The target is ribonuclease P protein component 2 from Methanococcus maripaludis.

Target sequence: MLKTLPPTLREKKRYVALEIIFEEELFQKDVIAIVRNALMNYSGVLGCSRTNPWLIDYNHPYGILRISREEVNNLRSSLSLTNEHRKKPINIHIIGISNSVKHVREKFLHVPHEPYYKVIQKLKKKGPKK

Starting minibinder: GKKELLKAVYIMYEIYMEVGSIRYLYNMLIYFLKKDPEYEDILKLAEYYYKIKGPDVFLEFFLILYDYLAQ

Predicted structure:
Amino acid sequence: MLKTLPPTLREKKRYVALEIIFEEELFQKDVIAIVRNALMNYSGVLGCSRTNPWLIDYNHPYGILRISREEVNNLRSSLSLTNEHRKKPINIHIIGISNSVKHVREKFLHVPHEPYYKVIQKLKKKGPKK
Amino acid sequence: GKKELLKAVYIMYEIYMEVGSIRYLYNMLIYFLKKDPEYEDILKLAEYYYKIKGPDVFLEFFLILYDYLAQ
């Protein structure tokens, strides 16, 4: 079993801050599917597999995606070529990239972590509480 | 074993994506790891990362744990 965290495993990953411009609110299932489809459309099943995308946090319009460090350019190209979702325009921006989730969250995304009830709050027709 | 832990970690991650709480993810992992002495080393790592390094570093550890188990 794993006894220590190998330093090289952390170095092999990148955390990517995303901003998604779309006319409707997207949820994590939508975002995971969009990213995987973008990777497959650009670089096939093998390119998607090499990129190994994991959506680790999403609060519309911002998310954090983990990928293999070697596939940053594959991700950039894949997202830049993706311009439609549900027959509506979409634009997916990479805001920043880091090997640290904390750095991504603090430096690029200034969005607090929300509890899962965020959907319920929005369905109540009220904005965030003050 | 390794295979059972891999399945559990994947399920915990899916729950985490719905709940949005790293503390809840940590508690699920700790509860599962405590059931079997086989996991003692991983349990110590998980506690170290969450308690000492912080929740975001623990999340990084959790994802790396999945990668390790999936080899």
């Amino acid at each position: 079993m794993l006894k220590t965290l190998p330093p090289t495993l952390r170095e092999k990953k990148r955390y990517v801050a995303l901003e998604i411009i779309f006319e409707e609110e997207l949820f994590q299932k939508d975002v995971i599917a969009i990213v995987r489809n973008a990777l497959m459309n650009y670089s096939g099943v093998l390119g998607c597999s090499r990129t190994n995308p994991w959506l680790i946090d999403y609060n519309h319009p911002y998310g954090i995606l983990r990928i293999s460090r070697e596939e940053v350019n594959n991700l950039r190209s894949s997202l830049s070529l993706t311009n439609e979702h549900r027959k509506k325009p979409i634009n997916i921006h990479i805001i920043g990239i880091s090997n640290s989730v904390k750095h991504v969250r603090e430096k690029f995304l200034h969005v607090p972590h929300e509890p899962y009830y965020k959907v319920i709050q929005k369905l109540k027709k009220k904005g965030p509480k003050k | 074993g390794k295979k059972e832990l891999l399945k559990a970690v994947y399920i915990m991650y899916e729950i985490y994506m719905e709940v949005g709480s790293i503390r809840y993810l940590y508690n699920m992992l700790i509860y599962f790891l405590k059931k079997d002495p086989e996991y003692e080393d991983i349990l110590k790592l998980a506690e170290y990362y969450y308690k000492i390094k912080g929740p975001d570093v623990f999340l990084e550890f959790f994802l790396i744990l999945y990668d390790y188990l999936a080899q």

None of these binders has been made or tested, so every structure and binding effect is a prediction.

## Positions 16 and 39

Is Y16R/Y39V predicted to give a stronger binder, a weaker one, or no change from the start?

A much weaker one. The binder's Tyr16, in helix 1, hydrogen-bonds to the backbone of target Ile56, while its loop residue Tyr39 rests against target Met1. The variant cannot be placed reliably on the target, and losing either ring could be responsible. The starting design stays.

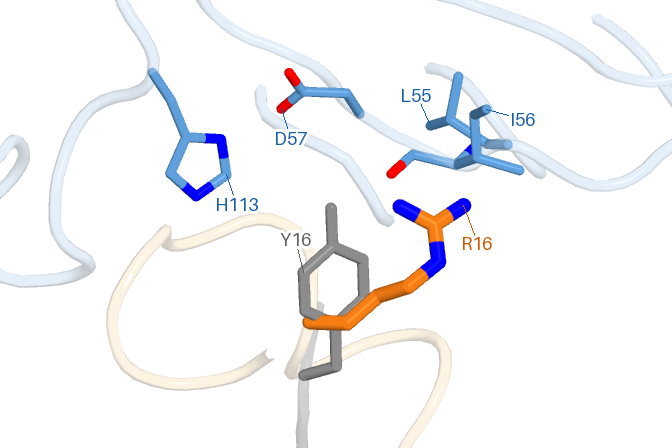
Y16R overlaid on the earlier pose near target Leu55, Ile56 and Asp57, with the old side chain gray, the new one orange and target residues blue. Each close-up shows one of several predicted models, with close polar atoms joined by dashes; the discussion ignores those that don't recur across predictions.

## Positions 19 and 67

If I introduce V19Y/D67G, does predicted binding go down?

Yes, it drops sharply, leaving no dependable bound structure. Binder Val19 has no consistent target contact, but Asp67 in helix 4 forms salt bridges with target Lys13 and Arg66. Glycine removes that charge and tends to loosen helices, making D67G the likelier cause. Neither mutation is kept.

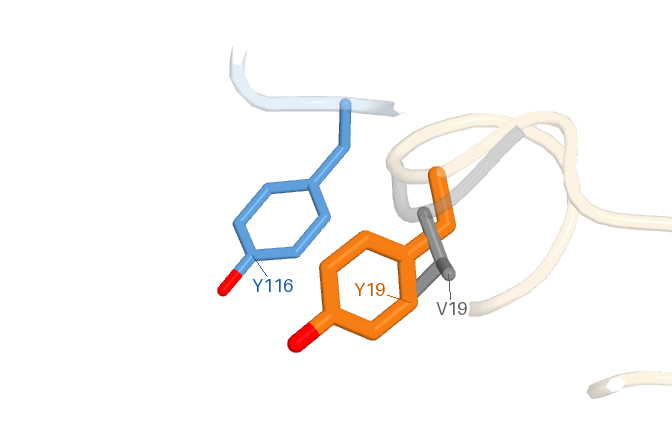
V19Y overlaid on the earlier pose, with target Tyr116.

## Positions 38 and 60

Up, down or flat: how does E38V/E60I affect modelled binding?

Down, so the start remains the best design so far. The binder's loop residue Glu38 touches target Met1. Its Glu60, in helix 4, pairs with target Arg10, lies against Tyr15 and Val101, and hydrogen-bonds to the Val101 backbone. Isoleucine's side chain can make neither polar link, a plausible cost, though the variant's placement is uncertain.

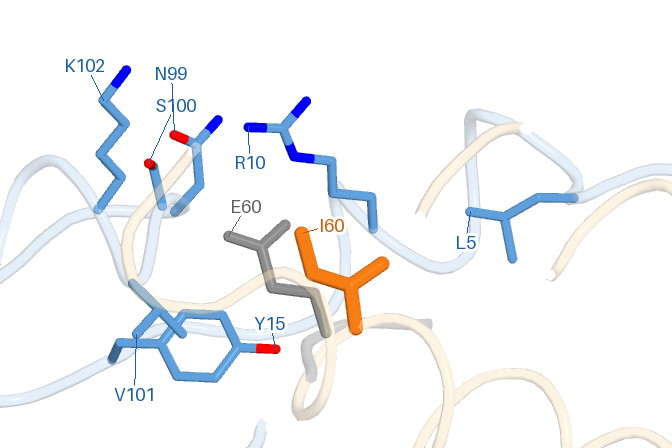
E60I overlaid on the earlier pose, near target Arg10, Tyr15 and Val101.

## Positions 20 and 57

With G20T/V57E, is computed binding increased, decreased or unchanged?

Increased, and both mutations carry forward. In a binder loop, Gly20 only grazes target Glu114, whereas Thr20 sits against target Gln28. In helix 4, Val57 has no regular partner, while Glu57 brushes target Lys102, whose opposite charge may attract it. Binder Glu18 also gains contact with target Lys29. Either mutation could supply the benefit.

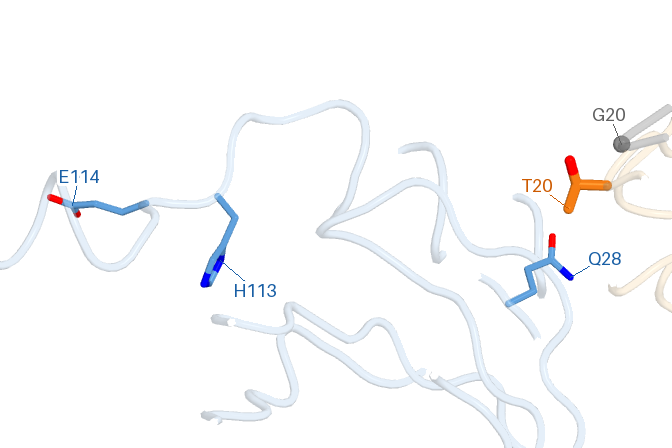
G20T with target Gln28, His113 and Glu114.

## Positions 63 and 64

Is L63F/I64L expected to bind more tightly than the best design so far?

Yes, and it takes over that role. In helix 4, Phe63 keeps leucine's contacts with target Trp54 and Ile56, and a backbone hydrogen bond replaces the packing against Arg66. Leu64 keeps target Leu9 and Arg10 but trades Leu5 for Lys13. Binder Asp41 moves from target Lys3 to Met1 and Leu2, while binder Tyr39 and Ile42 release Met1. This variant alone cannot separate the two mutations.

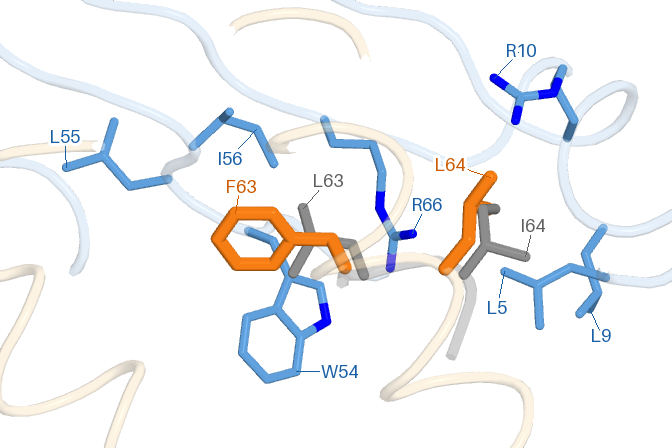
L63F/I64L with target Leu9, Arg10, Trp54, Ile56 and Arg66.

## Positions 56, 60 and 68

Where does the prediction put D56L/E60H/Y68L: stronger binder, weaker binder or no change?

Far weaker, with no trustworthy pose, so it is set aside. All three sites lie in helix 4. Binder Asp56 and Glu60 form salt bridges with target Arg105 and Arg10 respectively, and Tyr68 covers target Leu2, Leu5, Pro6 and Leu9. Removing both acids and a broad ring probably weakens the helix's hold along its length.

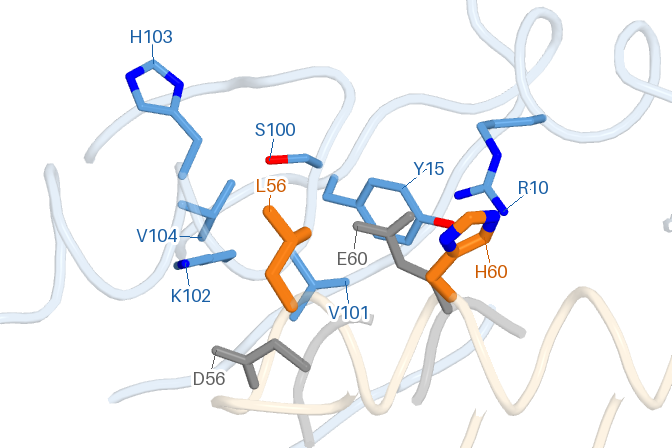
D56L/E60H overlaid on the earlier pose, near target Arg10, Tyr15, Val101 and Lys102.

## Position 68

So if I introduce just Y68V, does predicted binding fall?

Yes, steeply, and Tyr68 stays. No convincing complex emerges. Valine is probably too short to replace the binder's ring against the nonpolar patch of target Leu2, Leu5, Pro6 and Leu9, and it suits helices less well. Being hydrophobic is apparently not enough here.

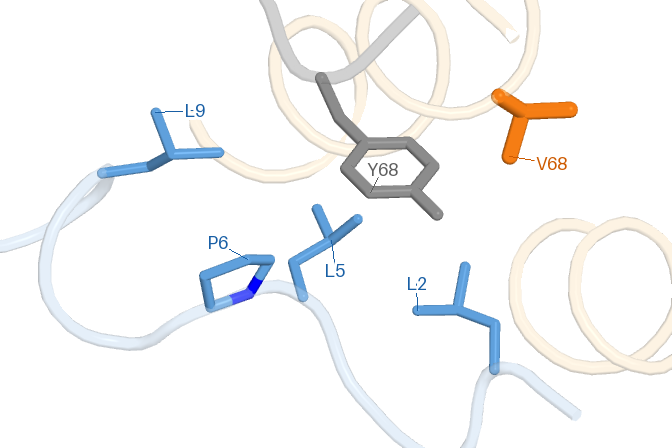
Y68V overlaid on the earlier pose, with target Leu2, Leu5, Pro6 and Leu9.

## Positions 56 and 64

Does D56Y/L64D send computed binding up, down or leave it flat?

Far down, with the binding position unresolved, and the pair is dropped. Binder Leu64 lies against target Leu9, Arg10 and Lys13. Those positive neighbors might seem to invite aspartate, but their long carbon stems and Leu9 may prefer leucine. D56Y also removes the charge facing target Arg105, so the cause is ambiguous.

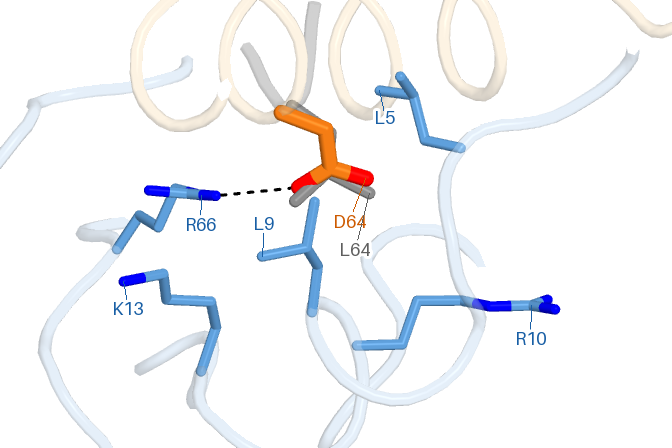
L64D with target Leu9, Arg10 and Lys13.

## Positions 60 and 61

Is the predicted affinity of E60R/F61I increased, decreased or unchanged?

Greatly decreased, so neither mutation is retained. Arginine at binder position 60 puts a positive charge where glutamate pairs with target Arg10, and F61I removes the ring touching target Leu5. Repulsion and poorer packing are both reasonable guesses, but there is no reliable pose to check them against.

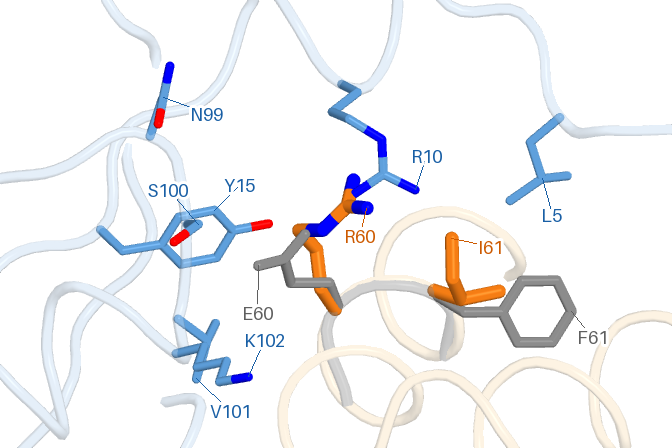
E60R/F61I overlaid on the earlier pose, near target Leu5, Arg10, Tyr15 and Val101.

## Position 10

Is Y10R modelled to bind more tightly than the best design so far?

No, it is weaker, and Tyr10 stays. This helix 1 tyrosine leans on target Trp54, whereas arginine finds no lasting contact. Binder Asp41 also shifts from target Leu2 to Lys3. Lost packing between the aromatic rings is the simplest explanation.

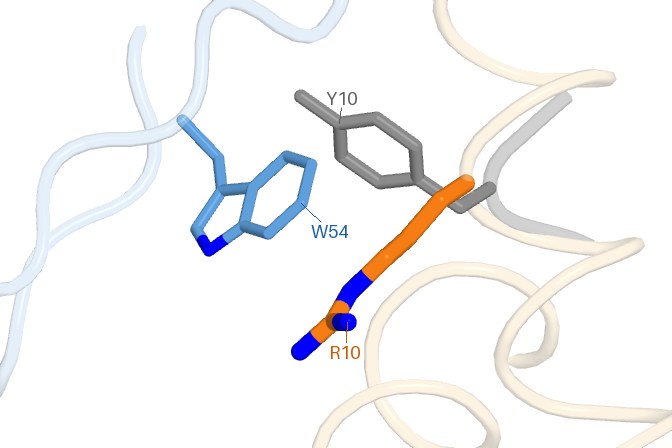
Y10R with target Trp54.

## Positions 20 and 56

Stronger, weaker or no change: what is predicted for T20G/D56Y?

Much weaker, without a well-defined complex, and the variant is discarded. Glycine takes away the binder side chain that meets target Gln28, and tyrosine cannot reproduce the salt bridge from binder Asp56 to target Arg105. Both losses may contribute.

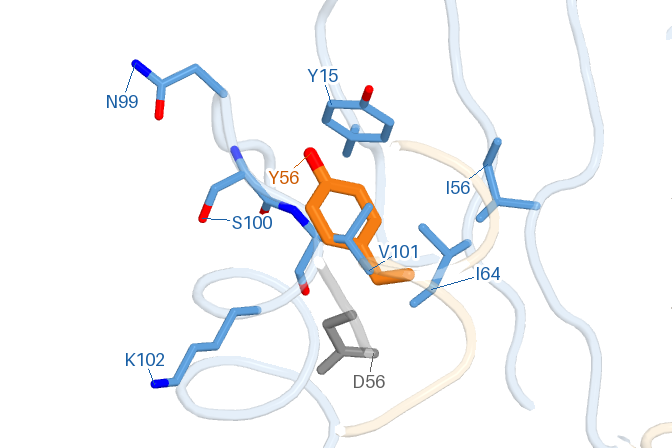
D56Y overlaid on the earlier pose, near target Tyr15, Val101 and Lys102.

## Position 63

If I introduce F63L, does modelled binding go down?

No, it goes up, giving a new best design so far. Binder Leu63 nestles against target Trp54, Ile56 and Arg66, without Phe63's backbone hydrogen bond. Binder Tyr16 gains a backbone hydrogen bond to target Gln28, and Asp41 exchanges its hydrogen bond to target Leu2 for contact with Lys3. With leucine restored, the earlier gain from L63F/I64L appears to come from I64L.

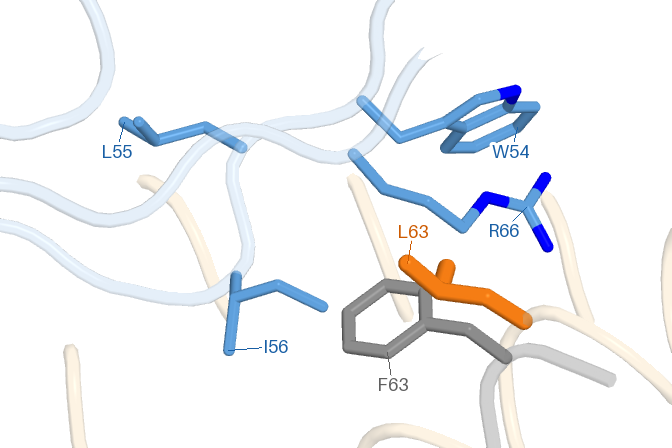
F63L with target Trp54, Leu55, Ile56 and Arg66.

## Positions 41 and 56

Up, down or flat: where does D41G/D56Y take predicted binding?

Far down, and neither mutation is adopted. Binder Asp41 in helix 3 now forms a salt bridge with target Lys3, as Asp56 does with target Arg105. The variant lacks both acids and has no credible placement. Lost charge pairing is a likely cause, and glycine may also destabilize helix 3.

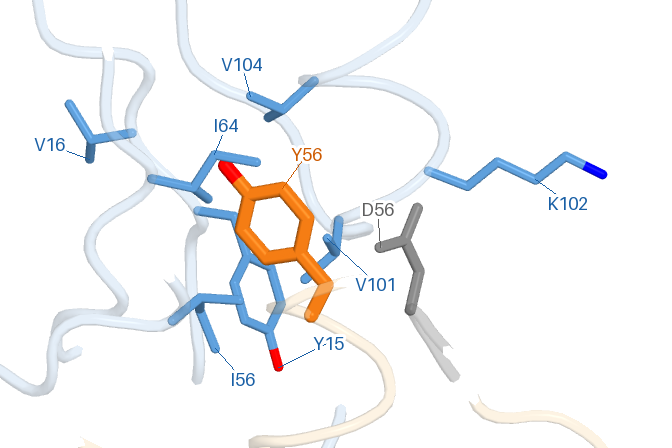
D56Y overlaid on the earlier pose, with target Tyr15, Val101, Lys102 and Val104.

## Position 61

Does F61Y leave computed binding increased, decreased or unchanged?

Decreased by a wide margin, so Phe61 stays. Either ring at this helix 4 site touches target Leu5, so the contacts do not explain the result. The added hydroxyl may be costly to bury in nonpolar surroundings.

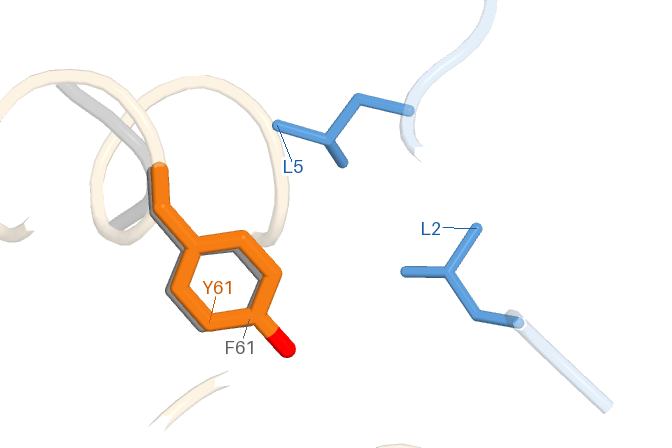
F61Y with target Leu2 and Leu5.

## Positions 17 and 41

Is M17F/D41G expected to hold the target more tightly than the best design so far?

No, far more weakly, and it is not carried forward. The binder's flexible Met17, in helix 1, fits against target Gln28 and Leu55, where a rigid ring may be awkward. D41G again removes the salt bridge to target Lys3. The bound arrangement is uncertain, and neither mutation is tried alone.

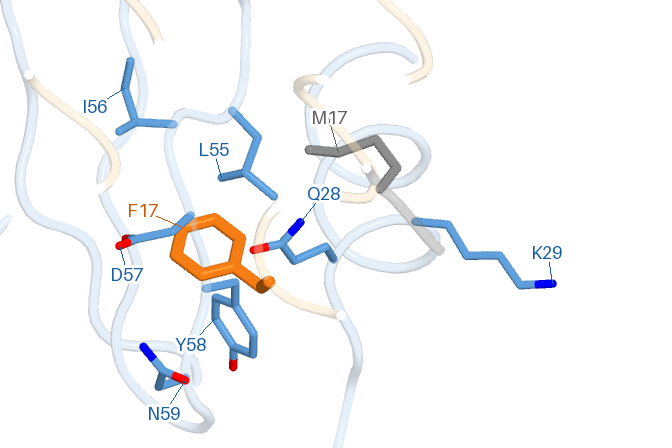
M17F overlaid on the earlier pose, near target Gln28, Leu55 and Ile56.

## Positions 51, 63 and 66

Is K51N/L63F/Y66I predicted to be a stronger binder, a weaker one, or no different?

A stronger one, and all three mutations are kept. Binder position 51, in helix 3, has no steady target partner before or after. Phe63 keeps target Trp54, Ile56 and Arg66 and regains the backbone hydrogen bond to Arg66, while Ile66 replaces tyrosine against Trp54.

The pose shifts: binder Leu45 reaches target Leu5, Tyr68 reaches target Thr8, and Asp67 hydrogen-bonds to target Asn52. Binder Tyr16 and Glu18 lose their links to target Gln28 and Lys29 respectively. Since leucine beats phenylalanine at 63 when Lys51 and Tyr66 are present, the gain probably depends on one or both accompanying mutations.

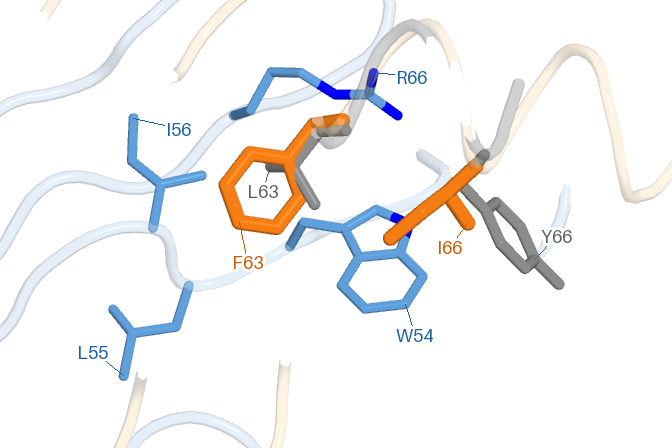
L63F/Y66I with target Trp54, Leu55, Ile56 and Arg66.

## Positions 27, 35 and 56

If I introduce N27K/K35Q/D56Y, does predicted binding drop?

Yes, heavily, and the variant is set aside. Binder positions 27 and 35, in helix 2, have no consistent target contact in either form. Tyr56 still touches target Val101, Lys102 and Arg105, but a hydrogen bond replaces the salt bridge to Arg105. This suggests the charge matters, although effects from helix 2 cannot be excluded.

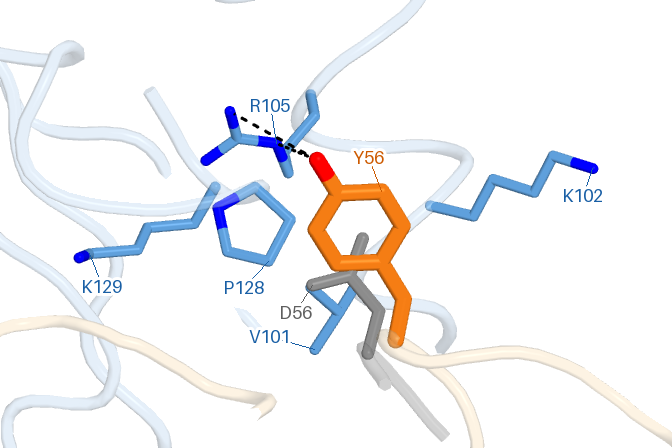
D56Y with target Val101, Lys102 and Arg105.

## Positions 41 and 65

Is modelled binding up, down or flat with D41N/L65V?

Far down, with no clear pose, so both are dropped. Binder Asp41 now rests on target Leu2, and Leu65 only skims target Leu9. Such modest contacts hardly explain the loss. The missing charge may matter, or valine may disturb helix 4.

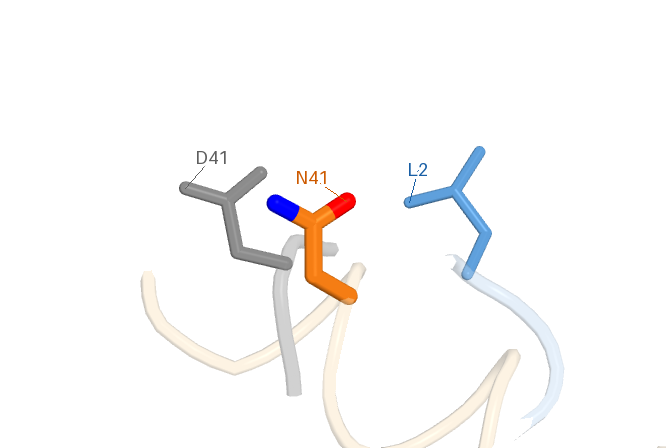
D41N with target Leu2.

## Positions 10, 18 and 60

How should computed binding be classed for Y10A/E18D/E60D: increased, decreased or unchanged?

Strongly decreased, and the best design so far stands. Alanine removes the binder ring beside target Trp54, while Glu18 has only a glancing contact with target Gln28 to lose. Asp60 keeps its charge but may be too short to hydrogen-bond to the backbone of target Val101. Without a dependable pose, these remain inferences.

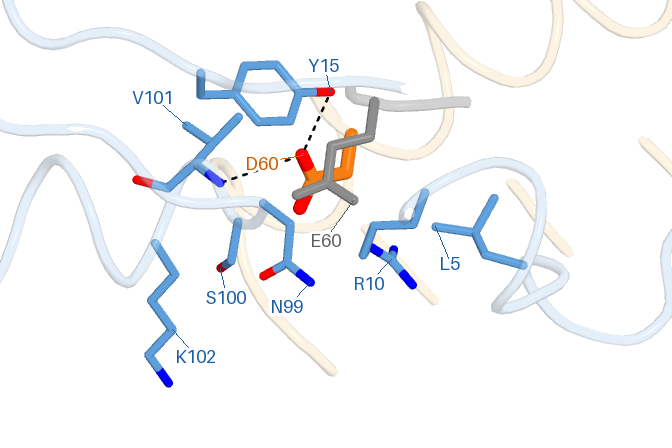
E60D with target Arg10, Tyr15 and Val101.

## The overall best design

Which design comes out on top?

The one carrying G20T/K51N/V57E/L63F/I64L/Y66I, which has a confidently modelled interface and is predicted to bind far better than the start.

Final sequence: GKKELLKAVYIMYEIYMEVTSIRYLYNMLIYFLKKDPEYEDILKLAEYYYNIKGPDEFLEFFFLLIDYLAQ

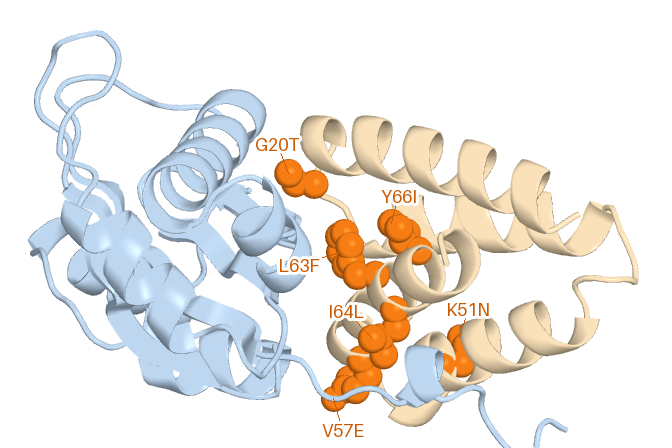
The final complex, with the target pale blue, the binder pale orange and side chains that differ from the start as orange spheres.

What does this target want from a binder?

The predictions favor a helix 4 that combines acids with nonpolar side chains. Binder Asp56 pairs with target Arg105, Asp67 pairs with target Lys13 and Arg66, and Glu60 reaches the backbone of target Val101. Around target Leu9, they favor leucine at binder position 64 and a large ring at 68.

Target Trp54 is surrounded by the binder's Tyr10, Tyr13, Ile66 and a hydrophobic residue at 63, where both leucine and phenylalanine appear in improved variants. Binder Tyr13 and Tyr16 add hydrogen bonds to the target backbone at Leu55 and Ile56. The binder's nonpolar Met17 meets target Gln28 and Leu55, and its Leu45 covers target Leu2 and Leu5.

The clearest mutations to avoid are Y68V, F61Y and, less severely, Y10R, each predicted to weaken binding on its own. The predictions also disfavor every variant that replaces an acid at binder position 41, 56, 60 or 67, or puts one at 64, though those changes always come with other mutations.